# Mutating a helical minibinder against a RelE family toxin

The target is a RelE family toxin from a type II toxin-antitoxin system in Shewanella.

Target sequence: MALSVNWSNSARRQLKAIDTKFKSAILADIDLLSNKQTTGLDICKMMKAKDTFRIRVGDYRIVFVYTRTEPKAIYIEAIGSRGDVYK

The starting minibinder, 63 residues long: HISREEAENFISAYEAEIRKLEEEKERLAREGKGGSEEYSAVSDHIYFLQDFVSHQKAVIANM

The site on the toxin combines strands bearing Phe53, Phe64 and Tyr66 with a loop running from Lys36 to Thr39. It also includes the positively charged Lys45, Arg68 and Lys72.

All structures and binding effects here are computed, not measured. Each mutant is built on the current lead, initially the starting design, and compared with it.

## D51V

Is D51V an upgrade or a downgrade for binding? A predicted downgrade. Valine removes a negative charge from the binder's second helix. Neither this mutant nor the starting design can be placed reliably on the toxin, so contacts cannot explain the difference.

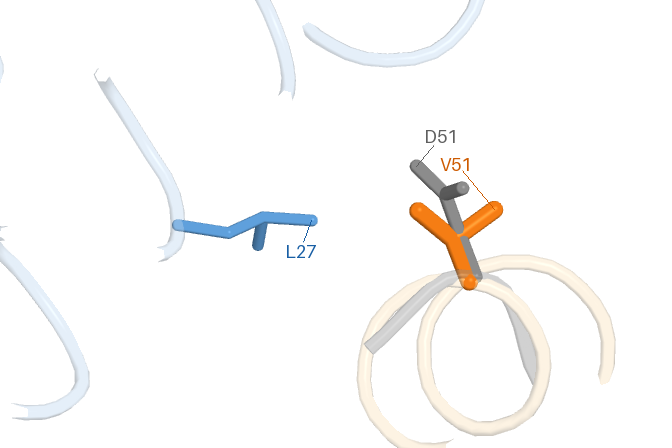
D51V near target Leu27, with the old binder laid onto the new pose, the old side chain gray, the new one orange and the target blue. Throughout, dashed lines are the polar contacts of just the one model drawn; the description keeps to bonds found in a majority of the models.

## F48M

Does binding drop with F48M? No, it is predicted to climb. The binder now takes up a defined position, with Met48 on its second helix nestled against target Phe53, Phe64 and Tyr66. Flexible methionine may fit this aromatic patch better than a rigid ring does. This mutant becomes the current lead.

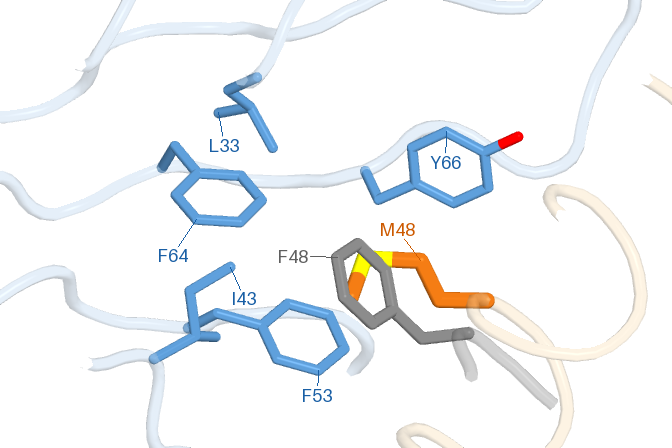
F48M with target Phe53, Phe64 and Tyr66.

## H45M+F52T

Would the binder bind better or worse after H45M+F52T? Far worse, by prediction. In the current lead, His45 rests against target Lys45 and Phe53, while Phe52 meets target Lys36, Thr38 and Tyr66. The mutant has no dependable placement. Small, polar threonine probably cannot cover the surface that phenylalanine does, though either mutation could be responsible.

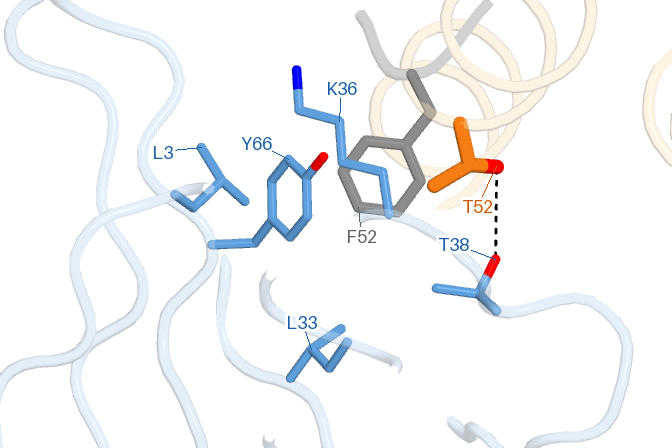
F52T with target Lys36, Thr38 and Tyr66.

## D44H+M48K

Does D44H+M48K make the binder stick better? No, predicted binding is much worse. Binder Asp44, on the second helix, forms salt bridges with target Lys45, Lys50 and Arg68. Histidine gives up that negative charge, while lysine at 48 brings a positive one to the aromatic patch. Either could explain why the mutant no longer docks convincingly.

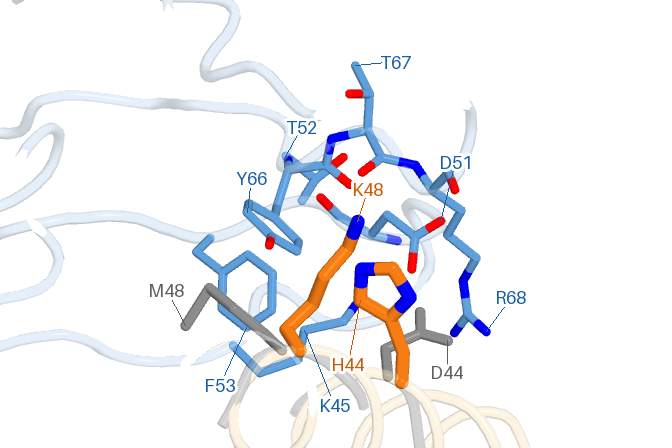
D44H+M48K laid onto the earlier pose, with target Lys45, Phe53, Tyr66 and Arg68.

## Y14M+D51L

What is the expected effect of Y14M+D51L? It is expected to diminish binding sharply. Tyr14, on the binder's first helix, hydrogen-bonds to target Lys36 and Thr38. Binder Asp51 forms salt bridges with target Lys36 and Lys72 and a hydrogen bond with Tyr66. The nonpolar replacements are poorly equipped for these bonds, and the mutant finds no clear binding position.

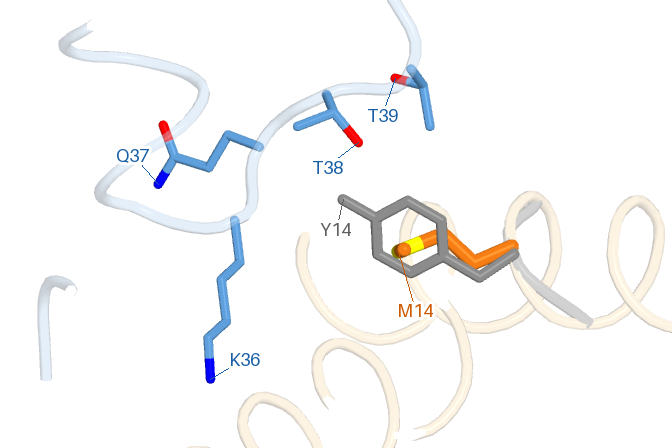
Y14M laid onto the earlier pose, beside target Lys36 through Thr39.

## Y14M+M48L

How should Y14M+M48L rank against the current lead? Far below it in predicted binding, with no reliable docking. The binder again loses the tyrosine that touches the target loop, and branched leucine may fit the aromatic patch less well than methionine. Y14M appears in both this setback and the previous one, but is never tested alone.

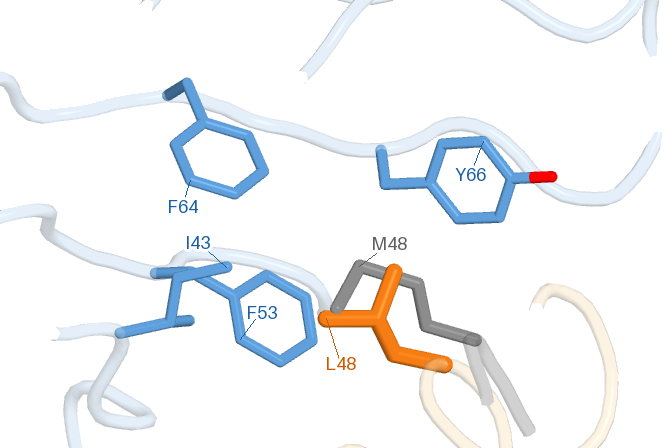
M48L with target Ile43, Phe53, Phe64 and Tyr66.

## F10S

Is F10S an upgrade or a downgrade? A downgrade in computed binding. Phe10, on the binder's first helix, lies against target Gln37 and Thr39. With serine there, the binder's placement becomes uncertain, suggesting that this part of the loop needs a larger, nonpolar partner.

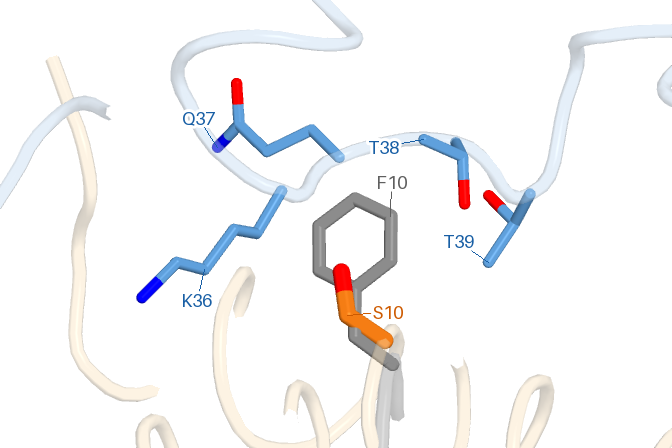
F10S beside target Lys36 through Thr39.

## Y47W

Does binding drop with Y47W? Yes, it is predicted to drop steeply. Tyr47, on the binder's second helix, leans on target Tyr66 and Arg68, whereas the mutant has no well-defined arrangement on the toxin. Tryptophan keeps the position aromatic, but its double ring may be too bulky.

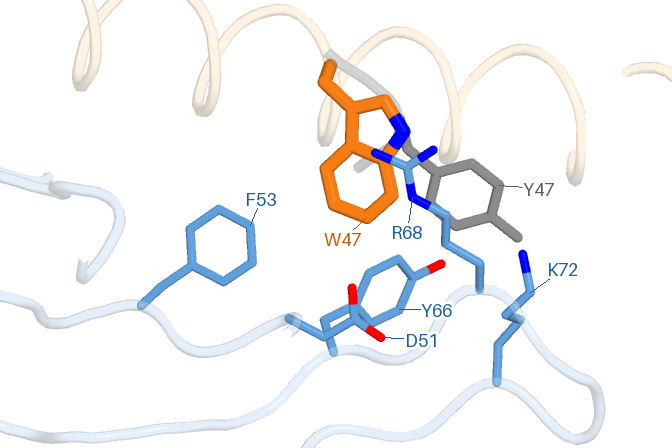
Y47W with target Tyr66, Arg68 and Lys72.

## F10L+Y47L

Would the binder bind better or worse after F10L+Y47L? Better, according to the prediction. Binder Leu10 keeps the contacts with target Gln37 and Thr39, while Leu47 touches target Arg68 but no longer Tyr66. Elsewhere, binder His55 gains a hydrogen bond to target Lys36, and binder Asp44 loses its salt bridge to Arg68.

Leucine may supply enough nonpolar surface with less bulk, though these mixed changes do not clearly explain the gain. Both mutations join F48M in the current lead.

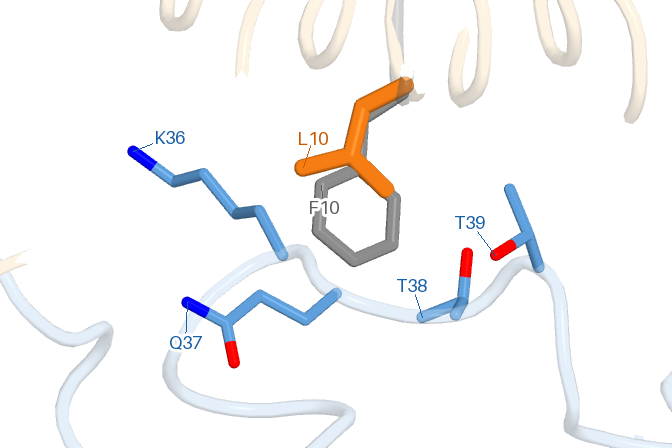
F10L beside target Lys36 through Thr39.

## Y14F+Q56W

Does Y14F+Q56W make the binder stick better? Yes, predicted binding improves greatly. Gln56, on the binder's second helix, only grazes target Asn35 and Lys36. Tryptophan there lies against Lys36 and Gln37 and hydrogen-bonds to the Lys36 backbone. Binder Phe14 gives up tyrosine's hydrogen bonds but still touches target Thr39.

The broader contact at 56 is a plausible contributor, although neither mutation is tested alone. Both are carried into the current lead.

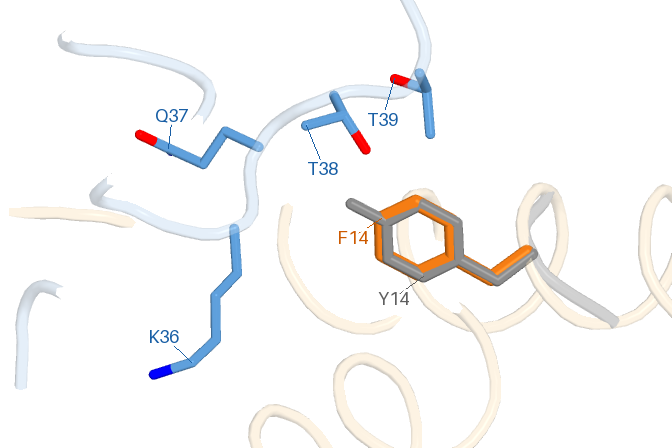
Y14F beside target Lys36 through Thr39.

## L47E+H55I

What should we expect from L47E+H55I? A large predicted loss of binding. Binder Glu47 adds a salt bridge to target Arg68. However, replacing binder His55 with isoleucine removes the hydrogen bond to target Lys36 and the contact with target Met1, and binder Trp56 loses touch with target Gln37. A new charge pair does not guarantee a net gain.

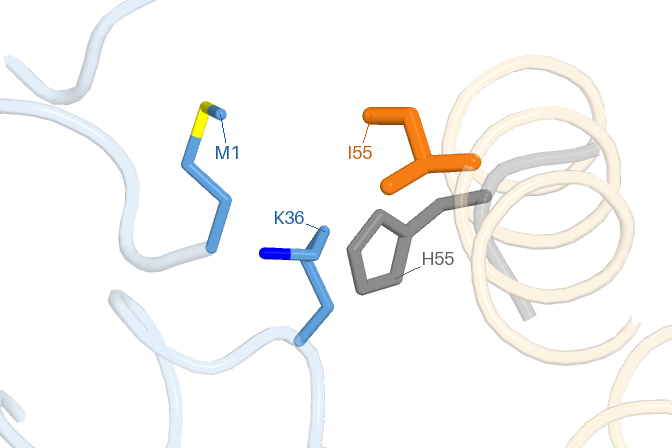
H55I with target Met1 and Lys36.

## L10P+F14M

Where does L10P+F14M rank against the current lead? Far below it in modelled binding. Both positions lose contact with target Thr39, and binder Met14 merely brushes the loop. Proline is also likely to disturb the first helix. New contacts elsewhere, with target Ile43 and Thr38, apparently do not compensate.

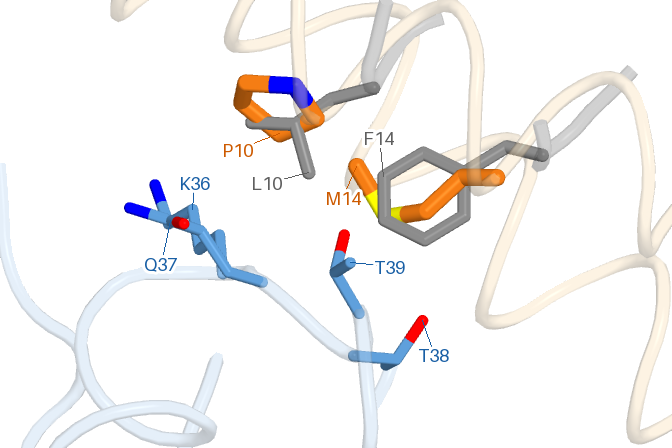
L10P+F14M beside target Lys36 through Thr39.

## D44R+F52V

Is D44R+F52V an upgrade or a downgrade? A major predicted downgrade, leaving no trustworthy bound arrangement. Binder Asp44 pairs with target Lys45, which arginine would probably repel. Valine at 52 removes the ring that meets target Lys36, Thr38 and Tyr66. The effects of charge reversal and lost bulk cannot be separated here.

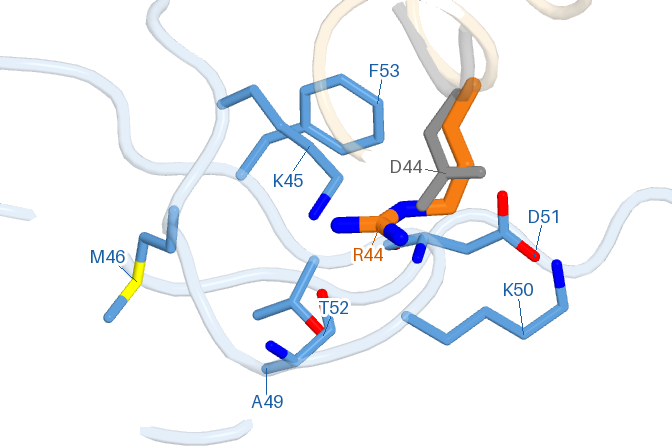
D44R laid onto the earlier pose, with target Lys45, Lys50 and Asp51.

## L47M

Does binding drop with L47M? No, it is predicted to hold steady. Methionine rests against target Arg68 just as leucine does, suggesting that either medium-sized nonpolar side chain serves. The current lead keeps Leu47.

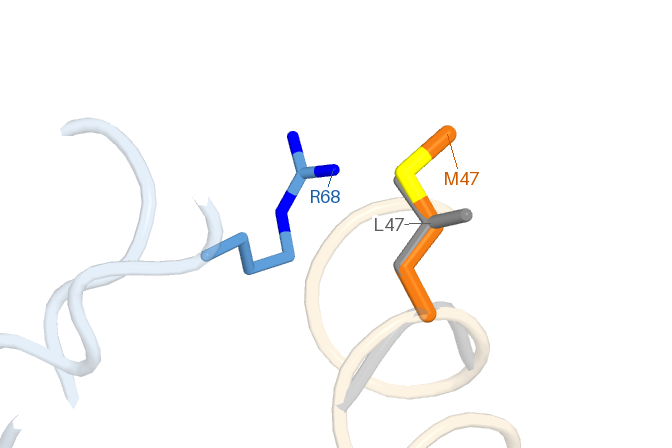
L47M beside target Arg68.

## D51E+V59W

Would binding be better or worse after D51E+V59W? Worse, by prediction. Binder Glu51 preserves the hydrogen bond to target Tyr66 and the salt bridge to Lys72, and also reaches Arg68. Further along the second helix, Val59 touches target Met1, but tryptophan there finds no lasting partner. Binder Asp44 also loses its backbone hydrogen bond with target Asp51, so the larger side chains may shift the fit.

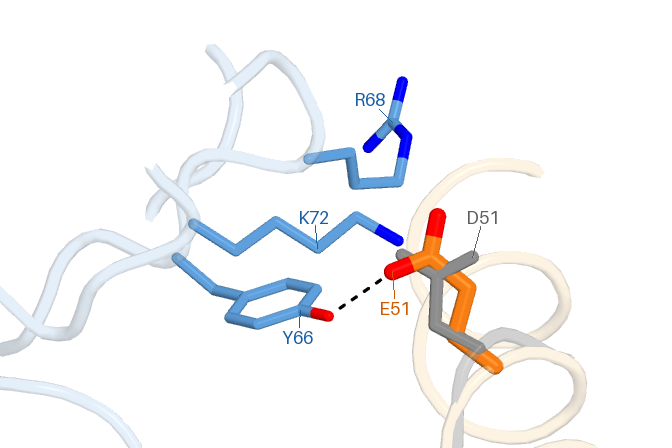
D51E with target Tyr66, Arg68 and Lys72.

## E37S+F52A

Does E37S+F52A make the binder stick better? No, computed binding is far worse, and the docking becomes unclear. Serine shortens binder residue 37, which touches target Lys48 in the current lead, and alanine strips away the Phe52 ring. Every replacement of Phe52 accompanies a large decline, which suggests the ring matters, although each comes with another mutation.

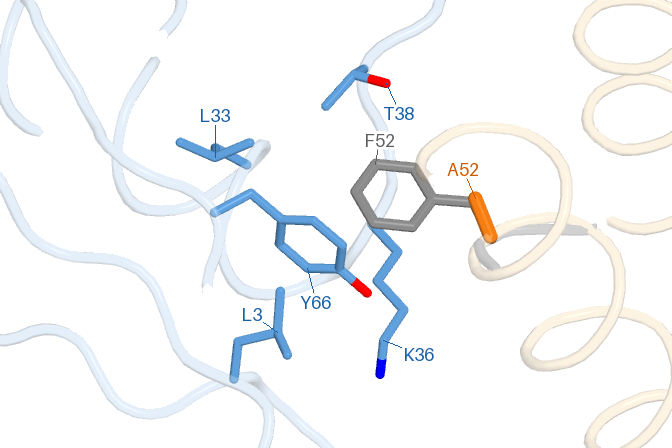
F52A laid onto the earlier pose, with target Lys36, Thr38 and Tyr66.

## L10K

What is the expected effect of L10K? It is expected to weaken binding greatly. Binder Lys10 still touches target Gln37 but not Thr39. Further away, binder Asp44 parts from target Asp51, and binder Trp56 no longer rests on target Lys36. A charged side chain seems a poor substitute for leucine against this loop.

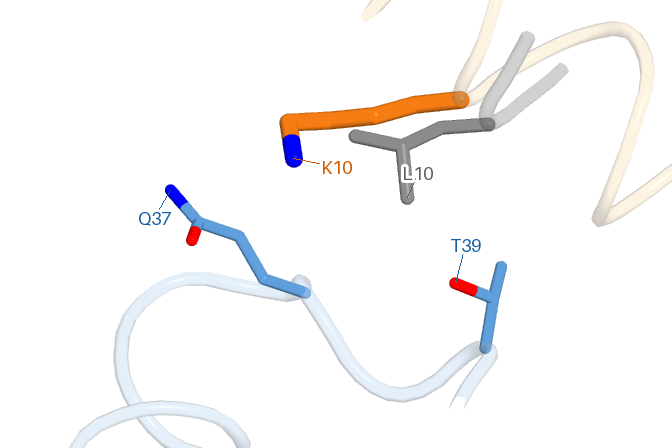
L10K with target Gln37 and Thr39.

## F10L+Y14F+Y47L+F48M+Q56W

The best design overall carries these five mutations. Its interface is confidently modelled, and it is predicted to bind far better than the starting design.

Final sequence: HISREEAENLISAFEAEIRKLEEEKERLAREGKGGSEEYSAVSDHILMLQDFVSHWKAVIANM

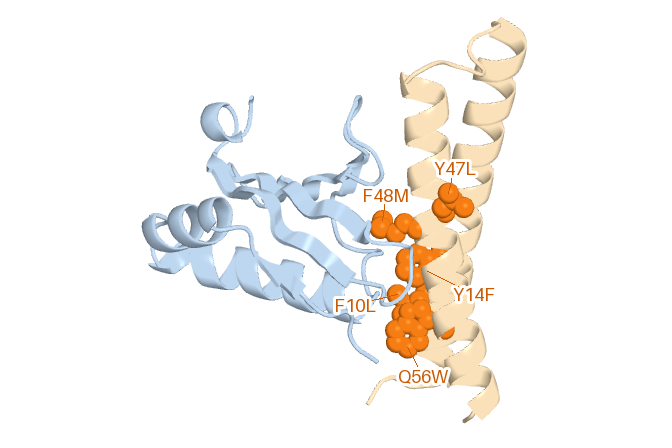
The final complex, with the target pale blue, the binder pale orange and the mutated side chains shown as orange spheres.

## What this target wants from a binder

On the binder's second helix, the predictions favor flexible Met48 against target Phe53, Phe64 and Tyr66, with aromatic Phe52 alongside. Acidic residues at binder positions 44 and 51 complement target Lys45 and Lys72, respectively, and leucine or methionine at 47 suits target Arg68.

Against the target's Lys36 to Thr39 loop, they favor nonpolar Leu10 and aromatic Phe14 from the binder's first helix, together with His55 and Trp56 from the second, whose rings offer both packing and hydrogen bonding.

The clearest things to avoid in the binder are serine or lysine at 10, tryptophan at 47 and phenylalanine at 48. Paired mutations also argue, less directly, against proline at 10, methionine at 14, shrinking Phe52, replacing His55 or removing the negative charge at 44 or 51.